The binder covered a helical face of cytochrome c oxidase assembly factor 5 from Galdieria, where hydrophobic and aromatic side chains lay among lysines and arginines. It was an antibody Fv, a pair of heavy-chain and light-chain variable domains. Nothing described here was made or tested in a laboratory, and both the structures and the effects on binding were computed.

Target sequence: MGKSCKGLFDELVRCLSNSDCVKNHPDRKTALKDCAKSNGSDVSDYCKGVRDSYYKCRRAAFDMRKRISGVPGY

Starting antibody: VH: EVQLVESGGGLVQPGGSLRLSCAASGFTFSLALIHWVRQAPGKGLEWVAYIFKPIDLTSYADSVKGRFTISADTSKNTAYLQMNSLRAEDTAVYYCARSEPGISDDDSLDFYLDLDYWGQGTLVTVSS VL: DIQMTQSPSSLSASVGDRVTITCRASQSISNKLAWYQQKPGKAPKLLIYSNSNLASGVPSRFSGSRSGTDFTLTISSLQPEDFATYYCQQNYSDEWTFGQGTKVEIK

Here is the predicted structure of the unmutated complex.
């Protein structure tokens, strides 16, 4: 995880930790992992937006590294 | 800069109690796991407990379950280890250390990451 | 819990030697293994995380590798500052465990 995406990751952990999904999850050890994948109403629309922004940020960082390392004439 | 400072160690009799503190700075305390790891004189490292406060997740080594309690006060950026019913084998330097949630290779969140920052340790001696 | 069996418990070596330390997990732990260095009177220092990744500031003479449940720390050319005790640690399960340590001493 790069520094450019860290703020989004931290907010994702924060909003998931406060979600109904995590609060009602039967196994606290897997709660964040499972709830990060939820598309239900037990995770807020705000938190789903943060998740989408984080994954977009991470994908952009990966794409930049790929272009720098592998594209002739770039 | 990340800092962890332990305090509260000392000499205590068997059966006694002691509370250790770990004051943290330089990172978002509420988003980290705080661990206690101990090392008996001349011996290796033994993991003791961790806490992840946002979901009140705690875990303990079998050797301390029922006797030790880890807790945290996020307003003070401080974790605590309450040690009760102390025994001679609990004599050790107690370190606090940090880990953070991360993303595993399968794009899932994961707590089980390395201990990247450690405090200096505080000595607990349990002796009659 | 997951037991980590580290070998040898100690070794003697000269500056410039290639040193290997092994750690065996009692079950599969994927790549969830870290290596730590500890000098006398100091806290442990993270060397390698996730089996093979060097922590920040760690010299390239350190490397980690894996074959199944057997993990190896290699120091390609031992330096005077590398005389220390080394620990492996699994972070696969929720009860973290360390190997018993390997003391590397000057011959």
């Amino acid at each position: 995880m790069g520094k450019s995406c860290k703020g989004l990751f931290d907010e994702l952990v924060r909003c998931l930790s406060n979600s109904d999904c995590v609060k009602n999850h039967p196994d606290r050890k897997t709660a964040l992992k499972d709830c990060a994948k939820s598309n239900g109403s037990d995770v807020s629309d705000y938190c789903k937006g943060v998740r989408d922004s984080y994954y977009k940020c991470r994908r952009a960082a990966f794409d930049m590294r790929k272009r720098i390392s592998g594209v002739p004439g770039y | 800069e990340v800092q962890l400072v332990e305090s509260g160690g000392g000499l205590v009799q068997p059966g006694g109690s002691l509370r250790l503190s770990c004051a943290a700075s330089g990172f978002t305390f509420s988003l980290a796991l705080i661990h206690w790891v101990r090392q008996a004189p001349g011996k290796g490292l033994e993991w003791v407990a961790y806490i992840f406060k946002p979901i009140d997740l705690t875990s303990y080594a079998d050797s301390v379950k029922g006797r030790f309690t880890i807790s945290a006060d996020t307003s003070k950026n401080t974790a605590y280890l309450q040690m009760n019913s102390l025994r001679a084998e609990d004599t050790a330097v107690y370190y606090c250390a940090r880990s953070e949630p991360g993303i595993s290779d399968d794009d899932s969140l994961d707590f089980y990451l390395d201990l990247d920052y450690w405090g200096q340790g505080t000595l607990v001696t349990v002796s009659s | 819990d997951i037991q980590m069996t580290q070998s040898p418990s100690s070794l003697s070596a000269s500056v410039g030697d290639r040193v290997t330390i092994t750690c065996r997990a009692s079950q599969s732990i994927s790549n969830k293994l870290a290596w730590y260095q500890q000098k006398p009177g100091k806290a442990p220092k993270l060397l390698i995380y996730s089996n093979s990744n060097l922590a920040s500031g760690v010299p390239s003479r350190f490397s980690g590798s894996r074959s199944g449940t057997d993990f190896t720390l290699t120091i390609s050319s031992l330096q005077p500052e590398d005389f220390a005790t080394y620990y492996c640690q699994q972070n696969y399960s929720d009860e973290w465990t360390f190997g018993q340590g390997t003391k590397v001493e000057i011959k």

Residues were numbered sequentially along each chain, without an antibody numbering scheme. Antibody residues are identified as heavy-chain or light-chain, and all mutations were in the heavy chain.

In the starting model, heavy-chain CDR-H3 supplied most of the contacts, reaching target K6, F9, L32, K33, A36, Y54 and R58. CDR-H2 lay against target S17, V22, R28, K29 and L32, and CDR-H1 against D10, V13 and R14. Light-chain D94 formed a salt bridge with target K29. Each design was built from, and compared with, the best sequence so far, called the baseline.

Design 1 carried heavy-chain S108→T in CDR-H3, where the serine rested against target K33. Predicted binding strength for this variant seemed about level with the baseline, and the mutation was not kept. The threonine found no stable partner, and the salt bridge between heavy-chain D107 and target R58 disappeared. Threonine is serine with an added methyl group, which probably offered little to a lysine-rich patch.

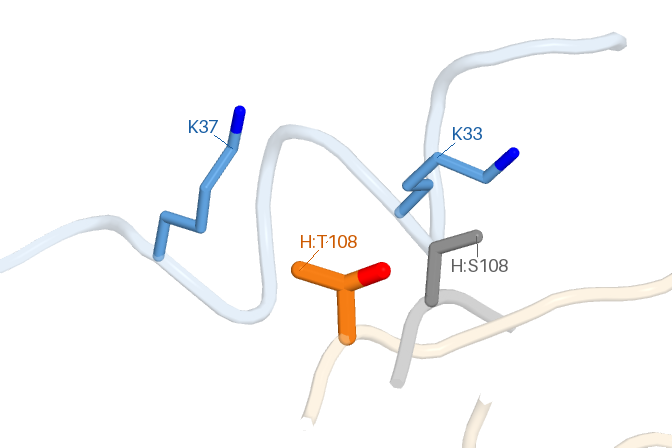
Heavy-chain S108→T near target K33 and K37, with the old side chain in gray, the new one in orange and target residues in blue. In every panel, a dashed line is a polar contact in that particular model; the text follows the consensus of the predictions, so the two can differ.

Design 2 tested heavy-chain I103→T, also in CDR-H3. The isoleucine lay against the aromatic rings of target F9 and Y54. What the mutation did, in the model, was boost binding, and it entered the baseline. The threonine gave up F9 but hydrogen-bonded to Y54 and made contact with R58, while heavy-chain D107 settled against target Y55. Threonine keeps the branched shape of isoleucine and adds a hydroxyl, which plausibly suited a partly polar site between a tyrosine and an arginine.

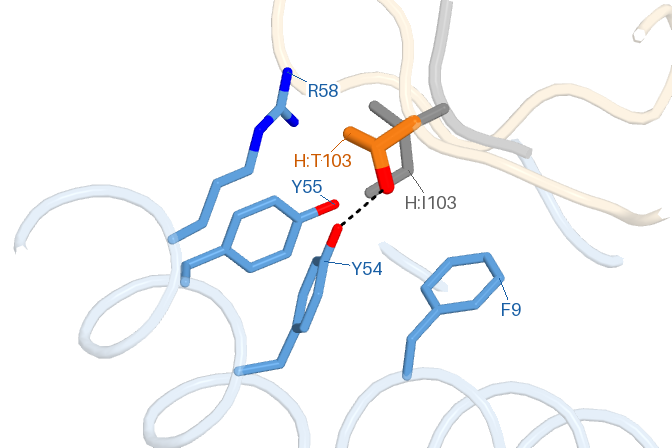
Heavy-chain I103→T with target F9, Y54, Y55 and R58.

Design 3 introduced heavy-chain S108→E. In the current baseline, the serine only grazed target K33. The mutation left the antibody a stronger predicted binder and was carried forward. The glutamate formed a salt bridge with target K37. It probably supplied what both serine and threonine lacked: a negative charge on a side chain long enough to reach that lysine.

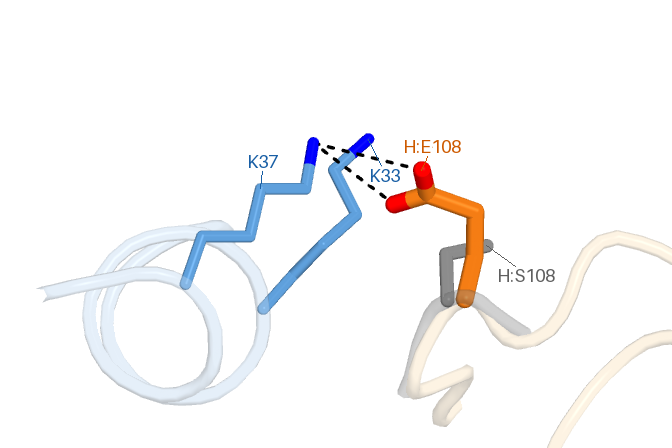
Heavy-chain S108→E with target K33 and K37.

Design 4 made heavy-chain G102→D, at a CDR-H3 glycine that had only marginal contact with target F9. The computed effect on binding was strongly negative, so the baseline was unchanged. The aspartate merely brushed F9 and Y54. Heavy-chain E108 gained a salt bridge to target K33, while heavy-chain D107 lost its bridge to R58. Replacing glycine restricts a backbone and may have disturbed this version of the loop. The contacts did not explain the size of the drop, since design 1 had lost the same bridge at no evident cost.

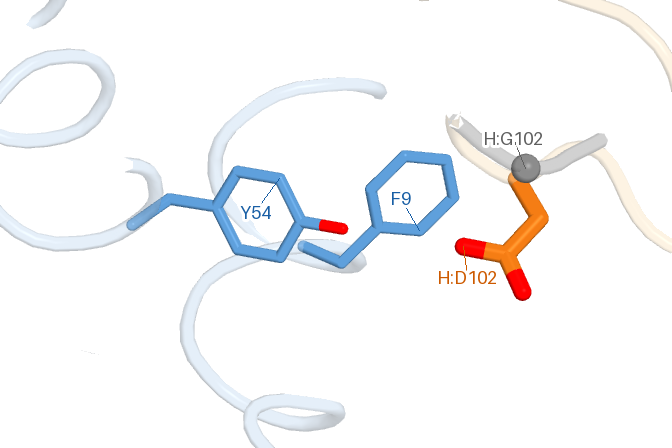
Heavy-chain G102→D beside target F9 and Y54.

Design 5 tried heavy-chain L109→I in CDR-H3, where the leucine's steady partner was now target F9. The mutation was predicted to improve binding and joined the baseline. The isoleucine touched both F9 and L32, and neighboring heavy-chain E108 came to rest against target K33. Leucine and isoleucine have the same size but branch at different carbons, so the gain probably came from a better-shaped fit to this hydrophobic patch.

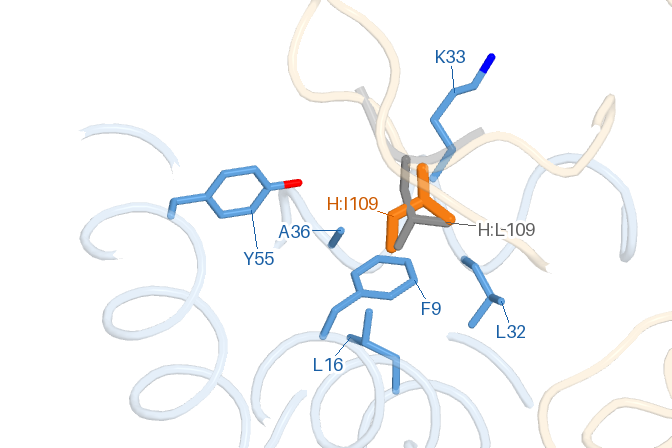
Heavy-chain L109→I among target F9, L16, L32, K33, A36 and Y55.

Design 6 examined heavy-chain T103→N. The threonine hydrogen-bonded to target Y54 and leaned on R58. Modelled binding strength seemed far lower than for the baseline, and threonine stayed. The asparagine kept the hydrogen bond and touched both Y54 and R58. Elsewhere, heavy-chain I55 gained contact with target L32, but heavy-chain P101 lost contact with F9. A hydrogen bond was evidently not sufficient, and the compact, branched shape of threonine may have helped to hold the loop in place.

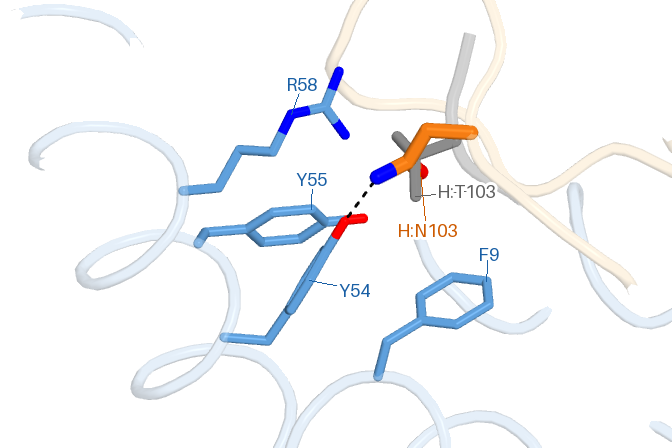
Heavy-chain T103→N with target F9, Y54, Y55 and R58.

Design 7 moved to CDR-H2 with heavy-chain L57→P. The leucine lay along target R28 and K29. In the prediction, the mutation sharply reduced binding, and it was discarded. The proline lost K29 and scarcely reached R28. Lysine and arginine have long nonpolar stems against which a leucine can lie. Proline was probably too short to do the same, and its ring may also have strained the backbone.

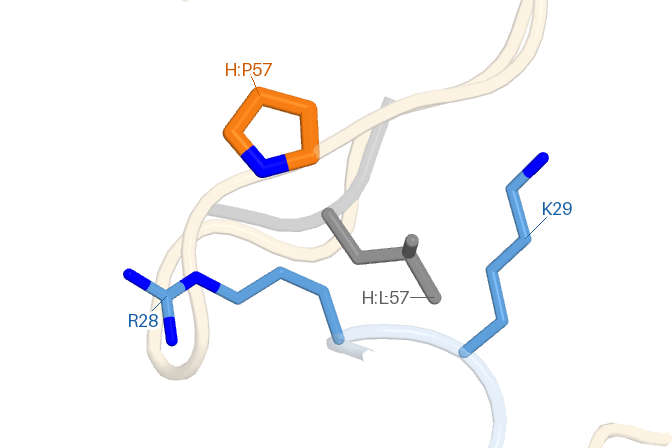
Heavy-chain L57→P beside target R28 and K29.

Design 8 carried heavy-chain D56→N, at a CDR-H2 residue joined to target R28 by a backbone hydrogen bond. The mutation left the antibody a roughly equal binder by prediction, and the aspartate was retained. The asparagine preserved that bond. A contact involving the backbone can survive a change of side chain, and the negative charge here apparently contributed little despite the nearby arginine.

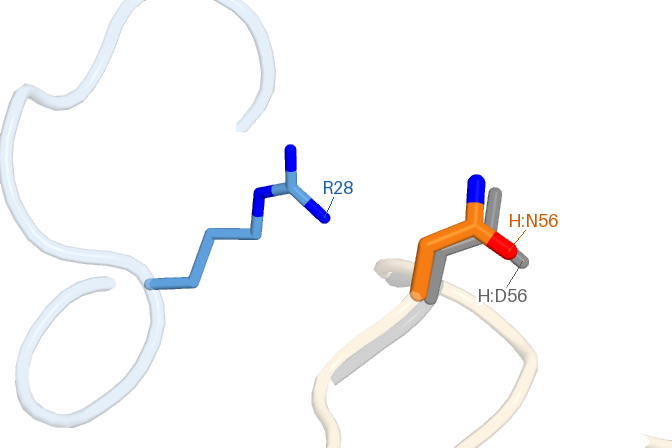
Heavy-chain D56→N next to target R28.

Design 9 combined heavy-chain G102→D and F111→I, both in CDR-H3. The glycine skimmed target F9, and the phenylalanine rested on target L32. The predicted effect of the pair on binding was positive, and both mutations passed into the baseline. The aspartate still only skimmed F9, the isoleucine made faint contact with K29 and L32, and heavy-chain L31 lost contact with target V13.

These contacts did not account for the gain. G102→D alone had fared very badly in design 4, but that was before heavy-chain L109→I, and F111→I was never tried alone. Neither mutation could therefore take the credit. One possibility was that the changes around the aspartate let the loop accommodate it.

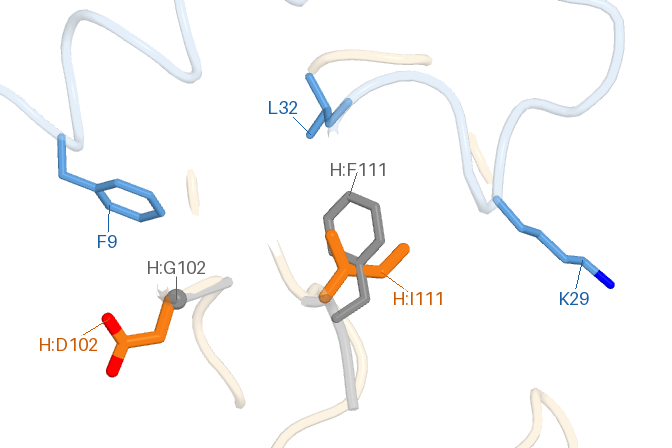
Heavy-chain G102→D and F111→I with target F9, K29 and L32.

Design 10 tested heavy-chain L57→Y, where the leucine now lay against target K29. The mutation was predicted to weaken binding greatly and was dropped. The tyrosine touched both R28 and K29, and heavy-chain Y112 also reached K29, but light-chain D94 lost its salt bridge to that lysine. The larger ring may have crowded K29 away from its partner. Together with the proline result, this suggested a site suited to a medium-sized aliphatic side chain.

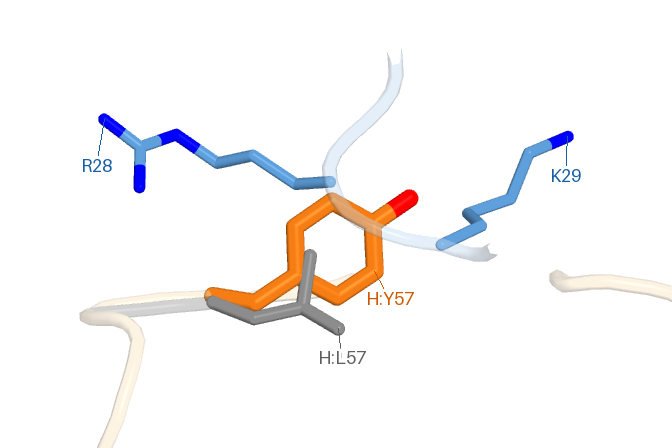
Heavy-chain L57→Y beside target R28 and K29.

Design 11 made heavy-chain D107→E. This CDR-H3 aspartate had a salt bridge to target R58 and lay against Y55, to which it was also linked by a backbone hydrogen bond. Expected binding strength seemed much the same as for the baseline, which kept its aspartate. The glutamate preserved these contacts and added a salt bridge to target R59. Exposed salt bridges compete with water, and a longer side chain has more freedom to lose, which may explain why the added bridge brought no clear benefit.

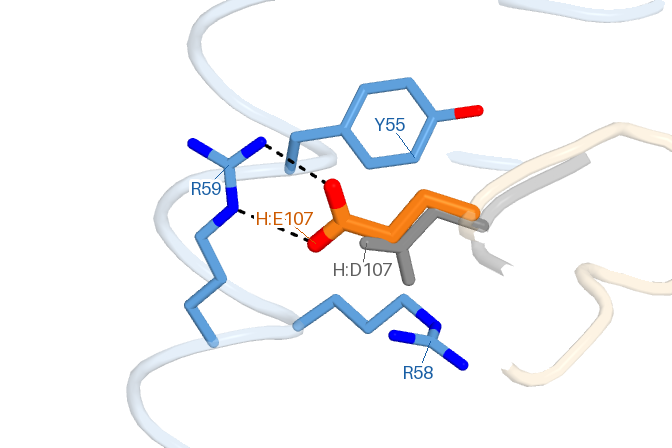
Heavy-chain D107→E with target Y55, R58 and R59.

Design 12 revisited heavy-chain T103→N on the baseline that now included D102 and I111. The threonine hydrogen-bonded to target Y54 and nestled against both Y54 and R58. What the mutation did here was reduce predicted binding, though less severely than in design 6, and it was not adopted. The asparagine kept the hydrogen bond and the R58 contact but no longer lay against Y54. Two backgrounds thus supported the inference that shape mattered at this position alongside hydrogen bonding.

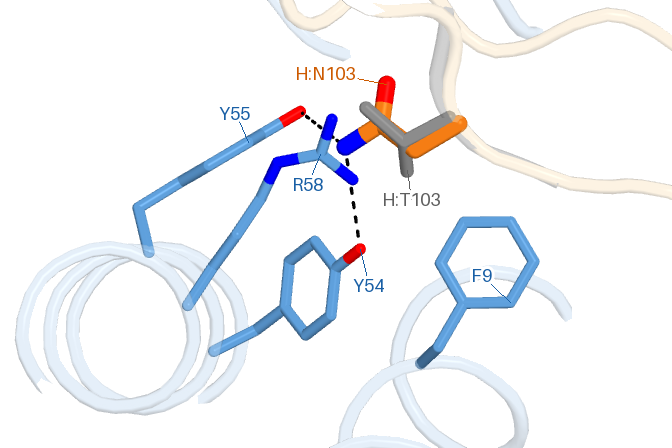
Heavy-chain T103→N shown with target F9, Y54, Y55 and R58.

Design 13 introduced heavy-chain I109→F. The isoleucine sat against target F9, L32 and A36. The mutation left the antibody a weaker binder in the model, so isoleucine remained. The phenylalanine kept those partners and also reached V13 and K33. Heavy-chain L31 regained target V13, but heavy-chain E108 lost its close packing with K37. The ring may have overfilled the patch and shifted its neighbor, a reminder that touching more residues need not mean fitting better.

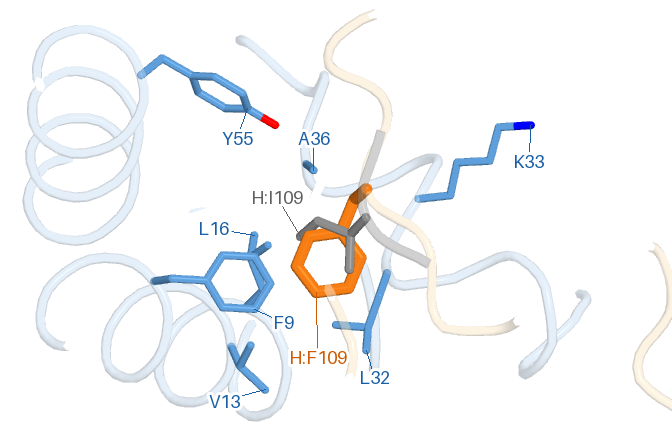
Heavy-chain I109→F among target F9, V13, L16, L32, K33, A36 and Y55.

Design 14 tried heavy-chain P101→G, at a CDR-H3 proline that rested on target F9. The modelled effect on binding was strongly negative, and the proline was kept. The glycine hardly met F9, and heavy-chain I55 lost target V22. New contacts did appear: heavy-chain D102 hydrogen-bonded to target Y54, while heavy-chain T103 touched Y55 and formed a backbone hydrogen bond with R58. These apparently could not replace a proline that both covered an aromatic ring and stiffened the loop.

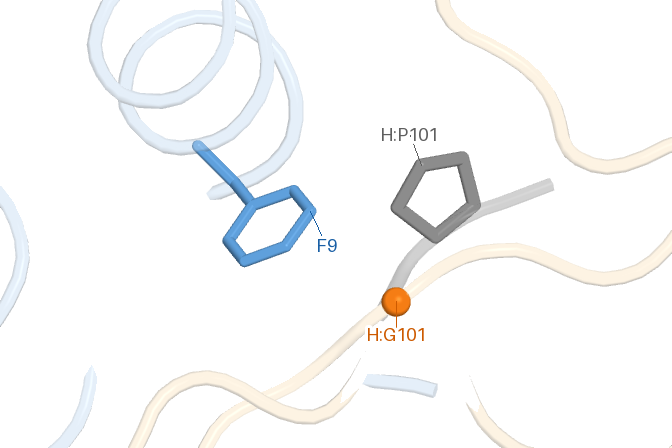
Heavy-chain P101→G next to target F9.

Design 15 paired heavy-chain L31→F in CDR-H1 with heavy-chain P101→N. The leucine touched target D10, and the proline touched target F9. The pair was predicted to weaken binding severely, and neither mutation was kept. The model could not place the antibody reliably, so no new contacts could be read. Losing the proline was a plausible cause given design 14, but the bulkier phenylalanine may also have contributed.

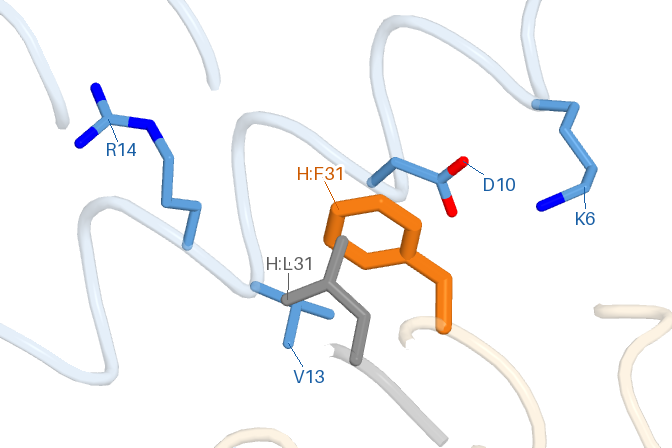
Heavy-chain L31→F with target K6, D10, V13 and R14.

The best sequence overall was design 9, which carried heavy-chain G102→D, I103→T, S108→E, L109→I and F111→I, all in CDR-H3. Its predicted binding was far better than that of the starting antibody, and its interface was modelled with confidence.

Final antibody: VH: EVQLVESGGGLVQPGGSLRLSCAASGFTFSLALIHWVRQAPGKGLEWVAYIFKPIDLTSYADSVKGRFTISADTSKNTAYLQMNSLRAEDTAVYYCARSEPDTSDDDEIDIYLDLDYWGQGTLVTVSS VL: DIQMTQSPSSLSASVGDRVTITCRASQSISNKLAWYQQKPGKAPKLLIYSNSNLASGVPSRFSGSRSGTDFTLTISSLQPEDFATYYCQQNYSDEWTFGQGTKVEIK

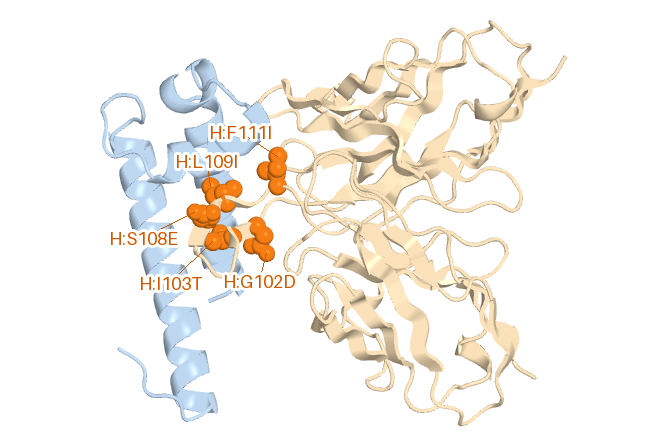
The whole final complex, with the target in pale blue, the antibody in pale orange and the side chains that differ from the start as orange spheres.

Taken together, the predictions favored a closely fitted nonpolar center. Target F9, L32 and A36 were best served by proline at heavy-chain 101 and isoleucine at 109, and target K29 by leucine at heavy-chain 57. Heavy-chain L31, F52 and I55 added further contacts, though none was varied alone. Beside target Y54 and R58, the preferred residue at heavy-chain 103 was threonine, small, branched and able to hydrogen-bond. Heavy-chain D102 and I111 were supported only as a pair.

Around that center, the models favored acidic side chains facing the target's basic ones: glutamate at heavy-chain 108 for K37, and either aspartate or glutamate at 107 for R58. Heavy-chain E100 and light-chain D94, both left unchanged, paired with target K6 and K29. The predictions argued against the aromatic residues tried at heavy-chain 57 and 109, proline at 57, asparagine at 103 and removal of the proline at 101. On this surface, added contacts were a poor guide unless the side chain also suited the space.